# Designing a minibinder for a Bradyrhizobium DUF1488 domain-containing protein

Target: MDGFKIKIARIEIISPNERGEDLRLAFQFESDQTSFSLPVFLNSREFDDTEVVEVARSKLYEVFRQLCDQCKVWQLSDDERRKLASINARPAS

Starting binder: SREAIEELLRIVEEYRREIARLRSAGLFRSEEGRRVRREVGRRIARVLPAVMADIPNPPADPRLQLIFILGRLEEAQ

In silico complex, binder last:
Amino acid sequence: MDGFKIKIARIEIISPNERGEDLRLAFQFESDQTSFSLPVFLNSREFDDTEVVEVARSKLYEVFRQLCDQCKVWQLSDDERRKLASINARPAS
Amino acid sequence: SREAIEELLRIVEEYRREIARLRSAGLFRSEEGRRVRREVGRRIARVLPAVMADIPNPPADPRLQLIFILGRLEEAQ
């Protein structure tokens, strides 16, 4: 299966942080390769309850966009992968 | 139940249109905005227990229940 299954695992009211955010949504991400959770924080006074999930998802998109840009230099070409695989295969001699 | 879920979704869809109107008019935080949100809250409160009846370990806070179930219904799409 390609991609992630994404769901909201937990929602909590917390003490407001420095930005006044008092709502914490824990999103769970699961794929064949990895599993992780990310919290999203919202100021509940800025949004109606029916808007919260959409806003939280929008904040997640921006996090992933930034991370993708930052990780861009971590990409390996096919040639680079082959070179690294050869390091693990010791010469017979 | 399915009937309760359909009723909840109908209320929420109608209300999202009202919220969009209030925000474009600058009235979301106004007295009118609070009255509209309070009125819809009563409508949701009448339906929400039936929607949550089959949910194991639901959030105790009715406000969090609504956010949670809307997220789950969208995930099912």

All structures and binding outcomes here are computed predictions, not measurements.

## L66N

Problem: Leu66, in the binder's third helix, only grazes the target's Asp49 and Thr50. Should L66N bind worse than the starting design?

Solution: Yes, it is predicted to bind worse, with no reliable placement on the target. Such light contacts hardly explain this, though asparagine may destabilize the helix.

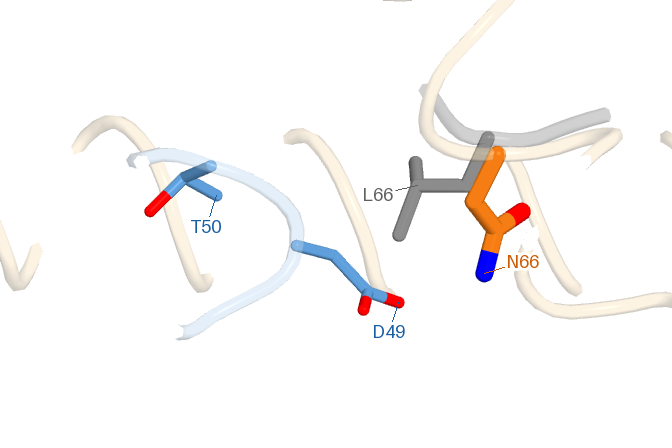
L66N beside the target's Asp49 and Thr50, with the old side chain gray, the new one orange and target residues blue. Each close-up shows one of several predicted models, with close polar atoms joined by dashes; a bond that most other predictions lack is treated as absent in the text.

## R16I/F68D/E75D

Problem: The binder's Arg16, in the first helix, hydrogen-bonds to the target's Thr50 backbone. In its third helix, Phe68 rests on target Ile11, while Glu75 lies against target Lys7 and hydrogen-bonds to the Ile8 backbone. Does R16I/F68D/E75D weaken binding?

Solution: Yes, predicted binding is much weaker, and the pose is uncertain. Isoleucine has no side-chain hydrogen-bond donor, and aspartate suits a hydrophobic neighbour poorly, but no single change can be blamed.

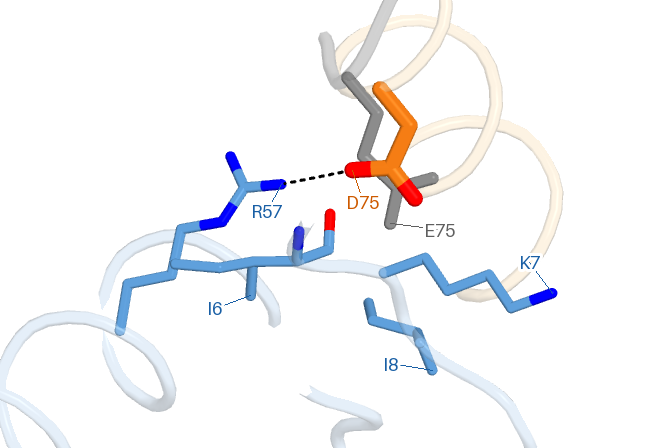
E75D with the target's Ile6, Lys7, Ile8 and Arg57.

## S24A

Problem: Ser24, in the binder's first helix, makes no lasting target contact. Is the effect of S24A on affinity positive, negative or null?

Solution: Essentially null, by prediction. Alanine also stays clear of the target, which probably explains the tolerance.

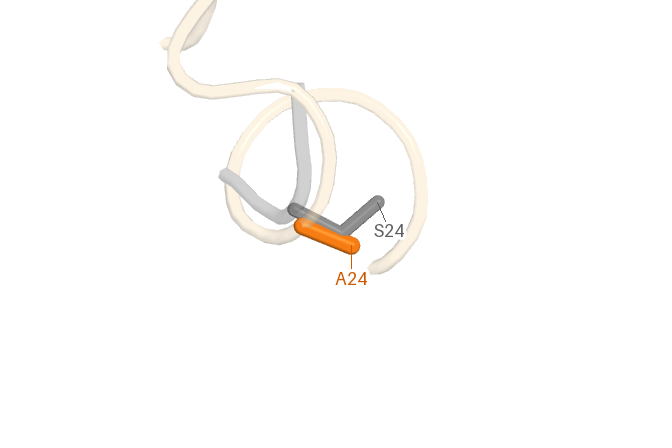
S24A, with no target residue near enough to draw.

## Y15F/R63E/E74D

Problem: Tyr15, in the binder's first helix, hydrogen-bonds to target Asp48 and packs against it and Thr50. In the third helix, Arg63 and Glu74 form salt bridges with target Asp49 and Arg57, respectively. Does Y15F/R63E/E74D damage the interface?

Solution: Yes, predicted binding suffers, and no dependable pose emerges. Removing a hydroxyl, facing Asp49 with a like charge and shortening an acidic side chain could each contribute.

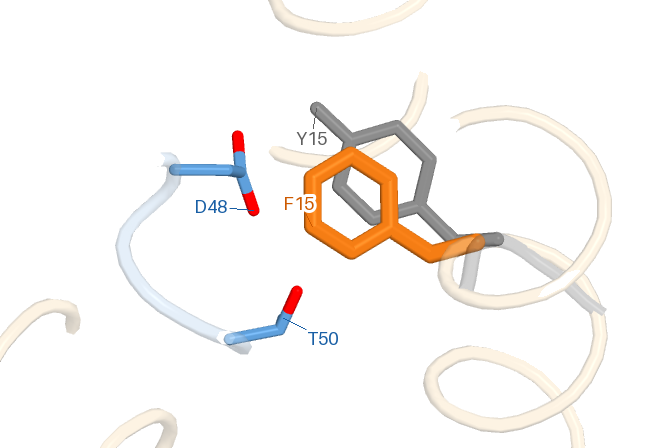
Y15F overlaid on the earlier design's pose, with the target's Asp48 and Thr50.

## R29D

Problem: Arg29, in a binder loop, hydrogen-bonds to the backbone of target Arg45. Would R29D disrupt binding?

Solution: No, modelled binding looks undisturbed. Aspartate makes no persistent target contact, so that hydrogen bond seems dispensable.

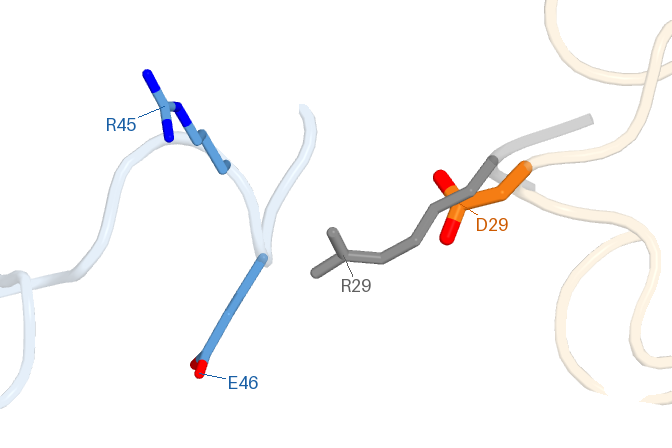
R29D with the target's Arg45 and Glu46.

## R23P/L70Y/E75W

Problem: The binder's first-helix Arg23 forms a salt bridge with target Glu51 and a hydrogen bond to the Glu46 backbone. Its third-helix Leu70 packs against target Thr50, and Glu75 meets target Lys7 and Ile8. Should we expect R23P/L70Y/E75W to boost binding?

Solution: No, expect a decline, with the binder's position unresolved. Proline removes the charge and may distort the helix, while either aromatic ring could crowd the interface.

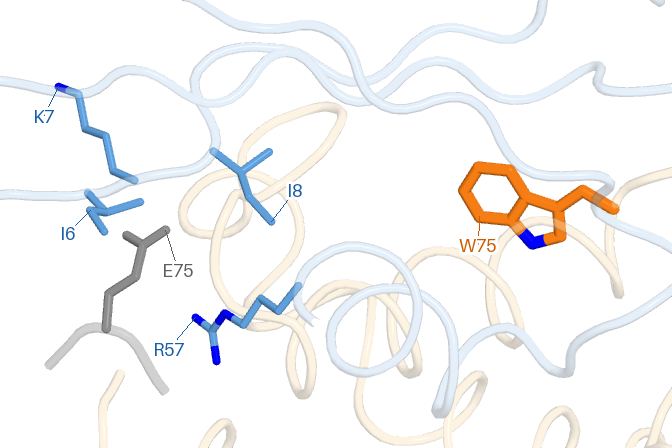
E75W overlaid on the earlier design's pose, with the target's Ile6, Lys7, Ile8 and Arg57.

## Y15L

Problem: The binder's Tyr15 touches target Asp48 and Thr50, hydrogen-bonding to the former. Should Y15L bind worse than the best design so far, still the starting one?

Solution: Yes, the prediction is worse, without a trustworthy pose. Leucine cannot hydrogen-bond through its side chain, which suggests that Asp48 needs a polar partner.

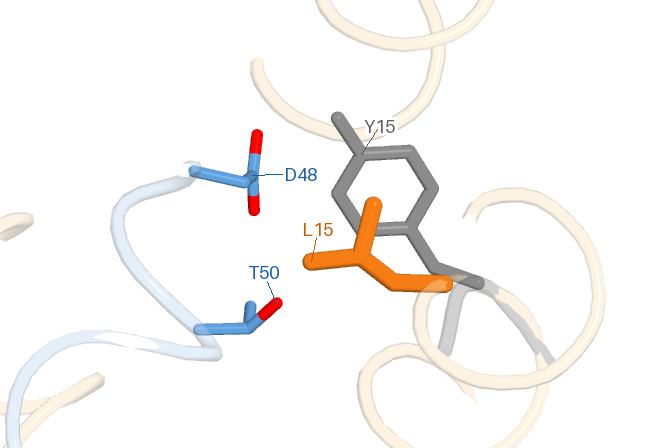
Y15L overlaid on the earlier design's pose, with the target's Asp48 and Thr50.

## I67W

Problem: Ile67, in the binder's third helix, nestles against target Ile11, Asp49 and Val52. Does I67W make a weaker binder?

Solution: No, predicted binding is about unchanged. Tryptophan keeps those partners, reaches target Leu23 and hydrogen-bonds to the Asp49 backbone. Binder Leu66 and Glu74 also gain packing, but Phe28 and Phe68 lose some, and Arg63 loses its salt bridge. Gains and losses may cancel.

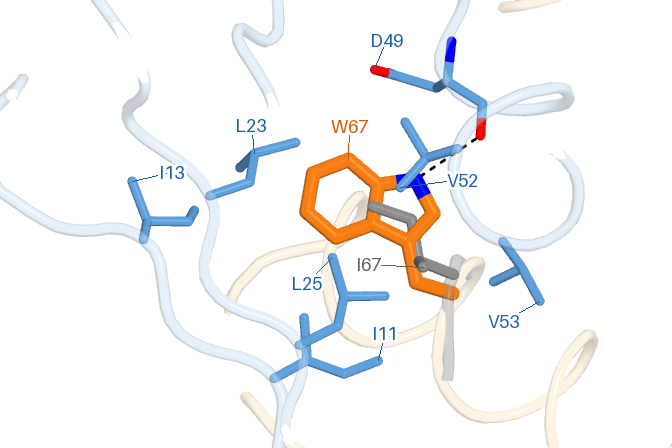
I67W among target residues including Ile11, Leu23, Asp49 and Val52.

## R72Q

Problem: Arg72, in the binder's third helix, hydrogen-bonds to the target's Ile8 backbone but sits near the similarly charged Lys7. Is the effect of R72Q positive, negative or null?

Solution: The computed effect is about null. Glutamine keeps the hydrogen bond and removes the like-charge pairing, which apparently costs little.

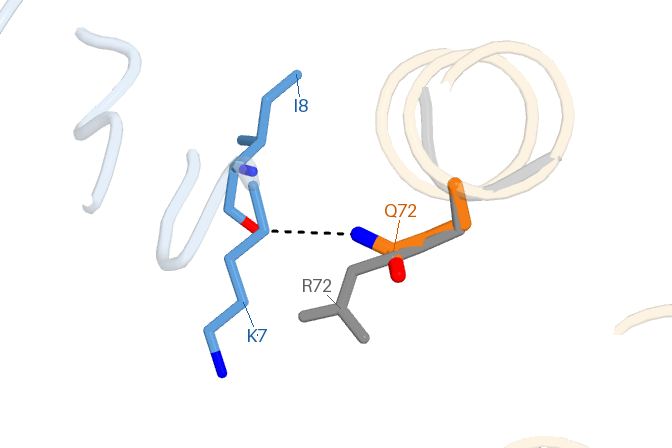
R72Q with the target's Lys7 and Ile8.

## R63K/L70F/R72E

Problem: The binder's Arg63 pairs with target Asp49, its Leu70 rests on target Thr50, and its Arg72 bonds to the target's Ile8 backbone. Does R63K/L70F/R72E damage the interface?

Solution: Yes, binding is predicted to suffer, and the pose is unreliable. Charge alone offers little explanation, since lysine stays positive and glutamate could complement target Lys7. Altered shape or hydrogen bonding may matter.

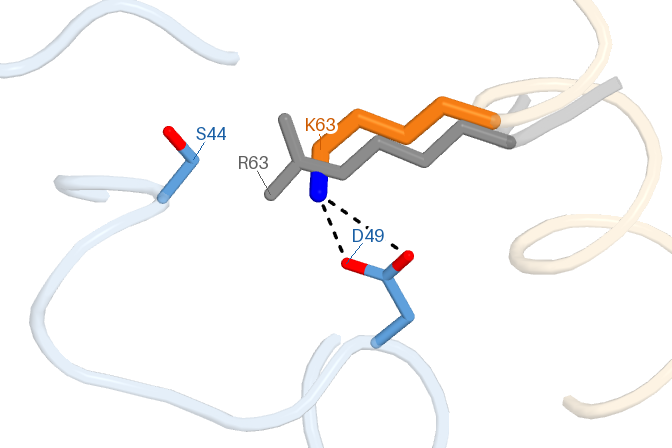
R63K with the target's Ser44 and Asp49.

## Y15R

Problem: The binder's Tyr15 lies against target Thr50 and Asp48, offering the latter a neutral hydroxyl. Would Y15R disrupt binding?

Solution: No, it greatly enhances predicted binding and becomes the best design so far. Arginine keeps both packing contacts and forms a salt bridge with Asp48. Binder Arg37 now bridges to Asp48 too, and binder Phe28 reaches target Glu46. Given the leucine result, this acidic loop seems to accept a hydrogen-bond donor and prefer a positively charged one.

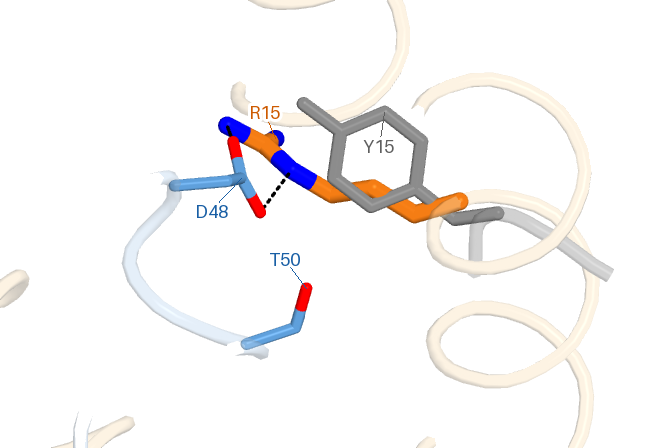
Y15R with the target's Asp48 and Thr50.

## V12L

Problem: In the Y15R design, first-helix Val12 packs against target Thr50. Should we expect V12L to boost binding?

Solution: No, expect a steep decline. Although larger, leucine only brushes Thr50. Binder Arg63 gains a hydrogen bond to the target's Ser44 backbone, but binder Arg16 loses its bond to Thr50. Compact valine probably lets the helix sit more snugly.

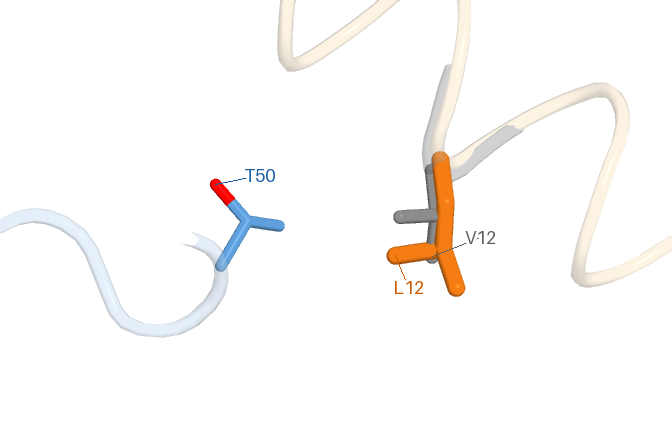
V12L with the target's Thr50.

## R23K

Problem: The binder's Arg23 engages target Glu51 and the Glu46 backbone. Should adding R23K give worse binding than Y15R alone?

Solution: Yes, it is predicted to be worse. Lysine keeps both the salt bridge and the hydrogen bond, so the contacts do not explain the drop. Arginine's broader charged group may hold both partners better.

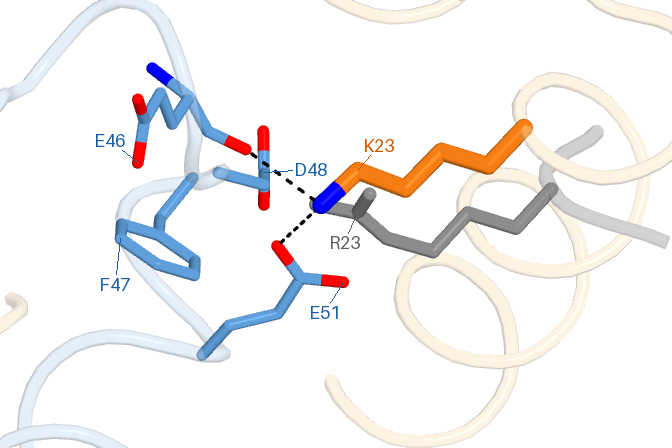
R23K with the target's Glu46, Phe47, Asp48 and Glu51.

## L66F/I67E/E75F

Problem: Along the binder's third helix, Leu66 skims target Asp49 and Thr50, Ile67 contacts target Ile11, Asp49 and Val52, and Glu75 meets target Lys7 and Ile8. Does L66F/I67E/E75F weaken binding?

Solution: Yes, modelled binding is far weaker, with no convincing pose. Glutamate between hydrophobic residues and the acidic Asp49 is a plausible cause, though either phenylalanine may contribute.

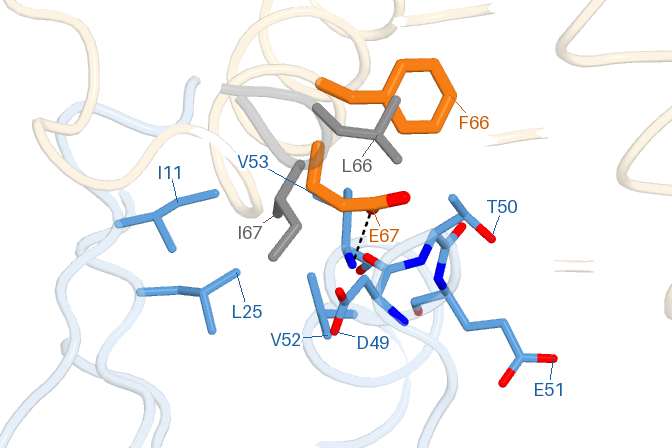
I67E and L66F with target residues including Ile11, Asp49, Thr50 and Val52.

## L64A

Problem: Leu64, in the binder's third helix, covers target Ile11 and Ile13. Is the effect of L64A positive, negative or null?

Solution: Roughly null in the prediction, so Y15R alone remains the best design so far. Alanine retains Ile11, and the binder's loop residue Asp61 moves against Ile13, perhaps compensating. Binder Arg16 loses its hydrogen bond to target Thr50 without evident cost.

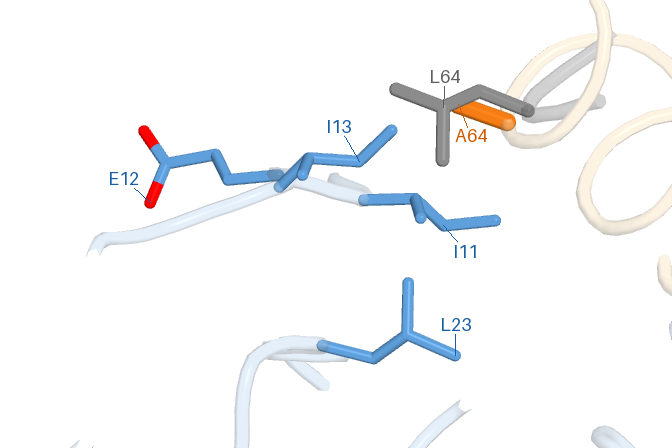
L64A with the target's Ile11, Glu12, Ile13 and Leu23.

## R37K/V40F/L64A

Problem: In the binder's second helix, Arg37 forms a salt bridge with target Asp48, and Val40 has no regular target contact. Binder Leu64 covers target Ile11 and Ile13. Does R37K/V40F/L64A damage the interface?

Solution: No, predicted binding benefits, and these changes join Y15R in the best design so far. Lys37 scarcely reaches Asp48, Phe40 stays off the target, and binder Arg15 keeps its salt bridge but no longer packs against Asp48. Ala64 and Asp61 again share the two target isoleucines.

These contacts do not explain the gain. Since L64A alone is neutral, the second-helix changes probably contribute, perhaps through packing within the binder, but their roles cannot be separated.

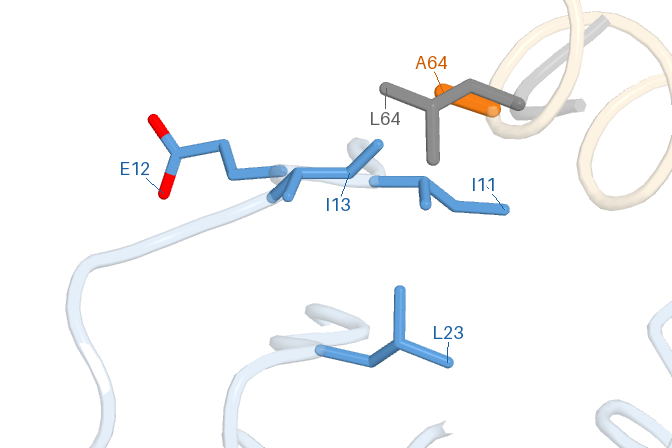
L64A with the target's Ile11, Glu12, Ile13 and Leu23.

## V12Y/R16T/I67V

Problem: The binder's Val12 and Arg16 both contact target Thr50, while its Ile67 sits against target Ile11, Asp49 and Val52. Would V12Y/R16T/I67V disrupt binding?

Solution: Yes, predicted binding is severely disrupted, leaving the pose in doubt. Tyrosine may overfill the site where leucine fares badly, though the shorter side chains at 16 and 67 could also lose contacts.

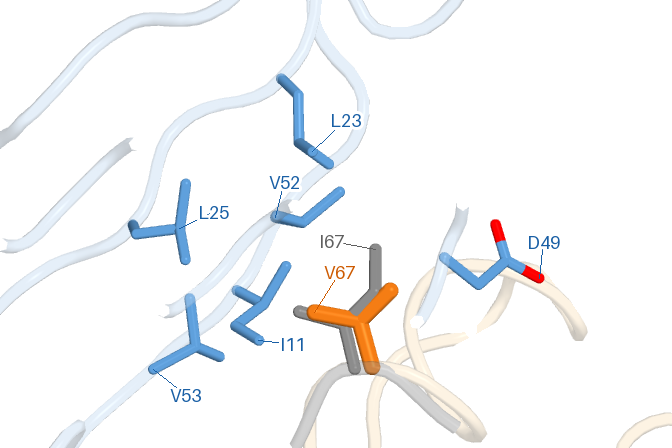
I67V among target residues including Ile11, Leu23, Asp49 and Val52.

## R16Y/A64W/L70N

Problem: The binder's Arg16 hydrogen-bonds to the target's Thr50 backbone, its Ala64 touches target Ile11, and its Leu70 packs against Thr50. Should we expect R16Y/A64W/L70N to boost binding?

Solution: No, expect a large decline and no well-defined pose. Two changes alter the surroundings of Thr50, and tryptophan may crowd Ile11, so the cause remains open.

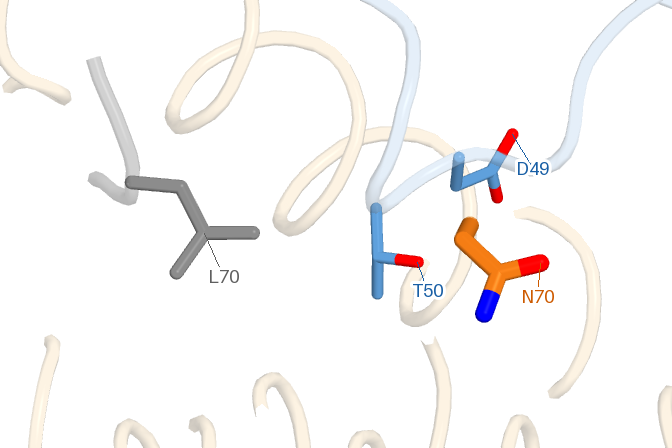
L70N overlaid on the earlier design's pose, with the target's Asp49 and Thr50.

## F68Y

Problem: The binder's Phe68 now only brushes target Ile8, Ala9 and Ile11. Should F68Y bind worse than the best design so far?

Solution: No, it is predicted to bind about equally and is not kept. Tyrosine packs against Ile11, but binder Arg72 loses both its hydrogen bond to Ile8 and its proximity to target Lys7, perhaps an even trade.

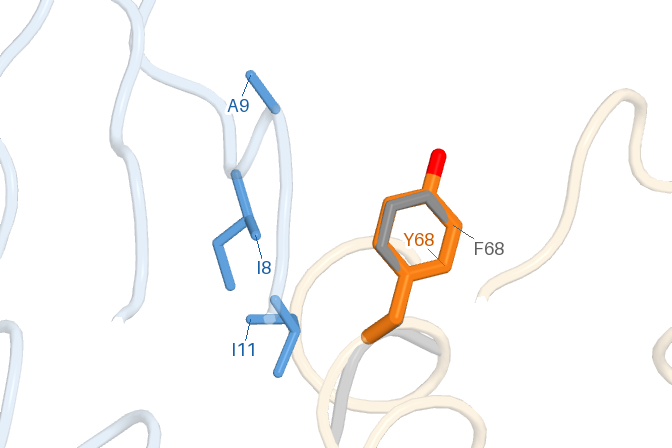
F68Y with the target's Ile8, Ala9 and Ile11.

## What this target wants from a binder

The best design overall carries Y15R/R37K/V40F/L64A. It has a confidently modelled interface and is predicted to bind far better than the starting design.

Final binder: SREAIEELLRIVEERRREIARLRSAGLFRSEEGRRVKREFGRRIARVLPAVMADIPNPPADPRAQLIFILGRLEEAQ

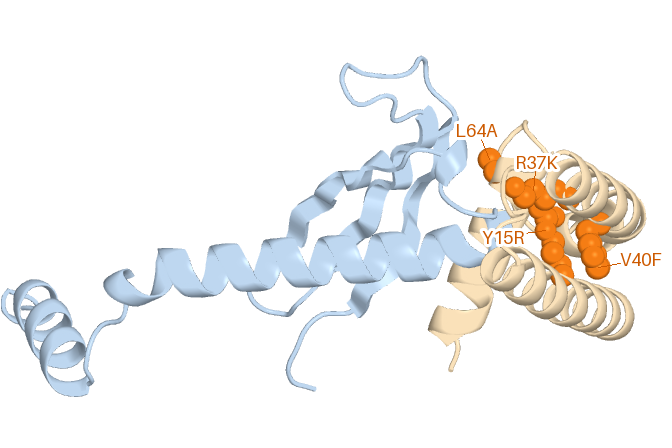
The final complex, with the target pale blue, the binder pale orange and side chains that differ from the start as orange spheres.

The predictions favor positive charge facing the target's acidic stretch. Binder Arg15 at Asp48 gives the clearest gain, and Arg23 at Glu51 outperforms lysine. Binder Arg63 pairs with target Asp49, and Glu74 with target Arg57, though neither is changed alone.

Around target Thr50, the predictions favor compact valine at binder position 12, accompanied by Arg16 and Leu70. The target's Ile11 and Val52 appear to suit a hydrophobic residue at binder position 67, where isoleucine and tryptophan both serve. Alanine suffices at 64, and Lys37 and Phe40 are favored in combination with it.

Binder positions 24, 29, 68 and 72 tolerate the single changes tried. The predictions argue against a purely hydrophobic residue at 15, a larger one at 12 and asparagine at 66. Acidic replacements at 63, 67 and 68 also look risky, although that evidence comes only from combined changes.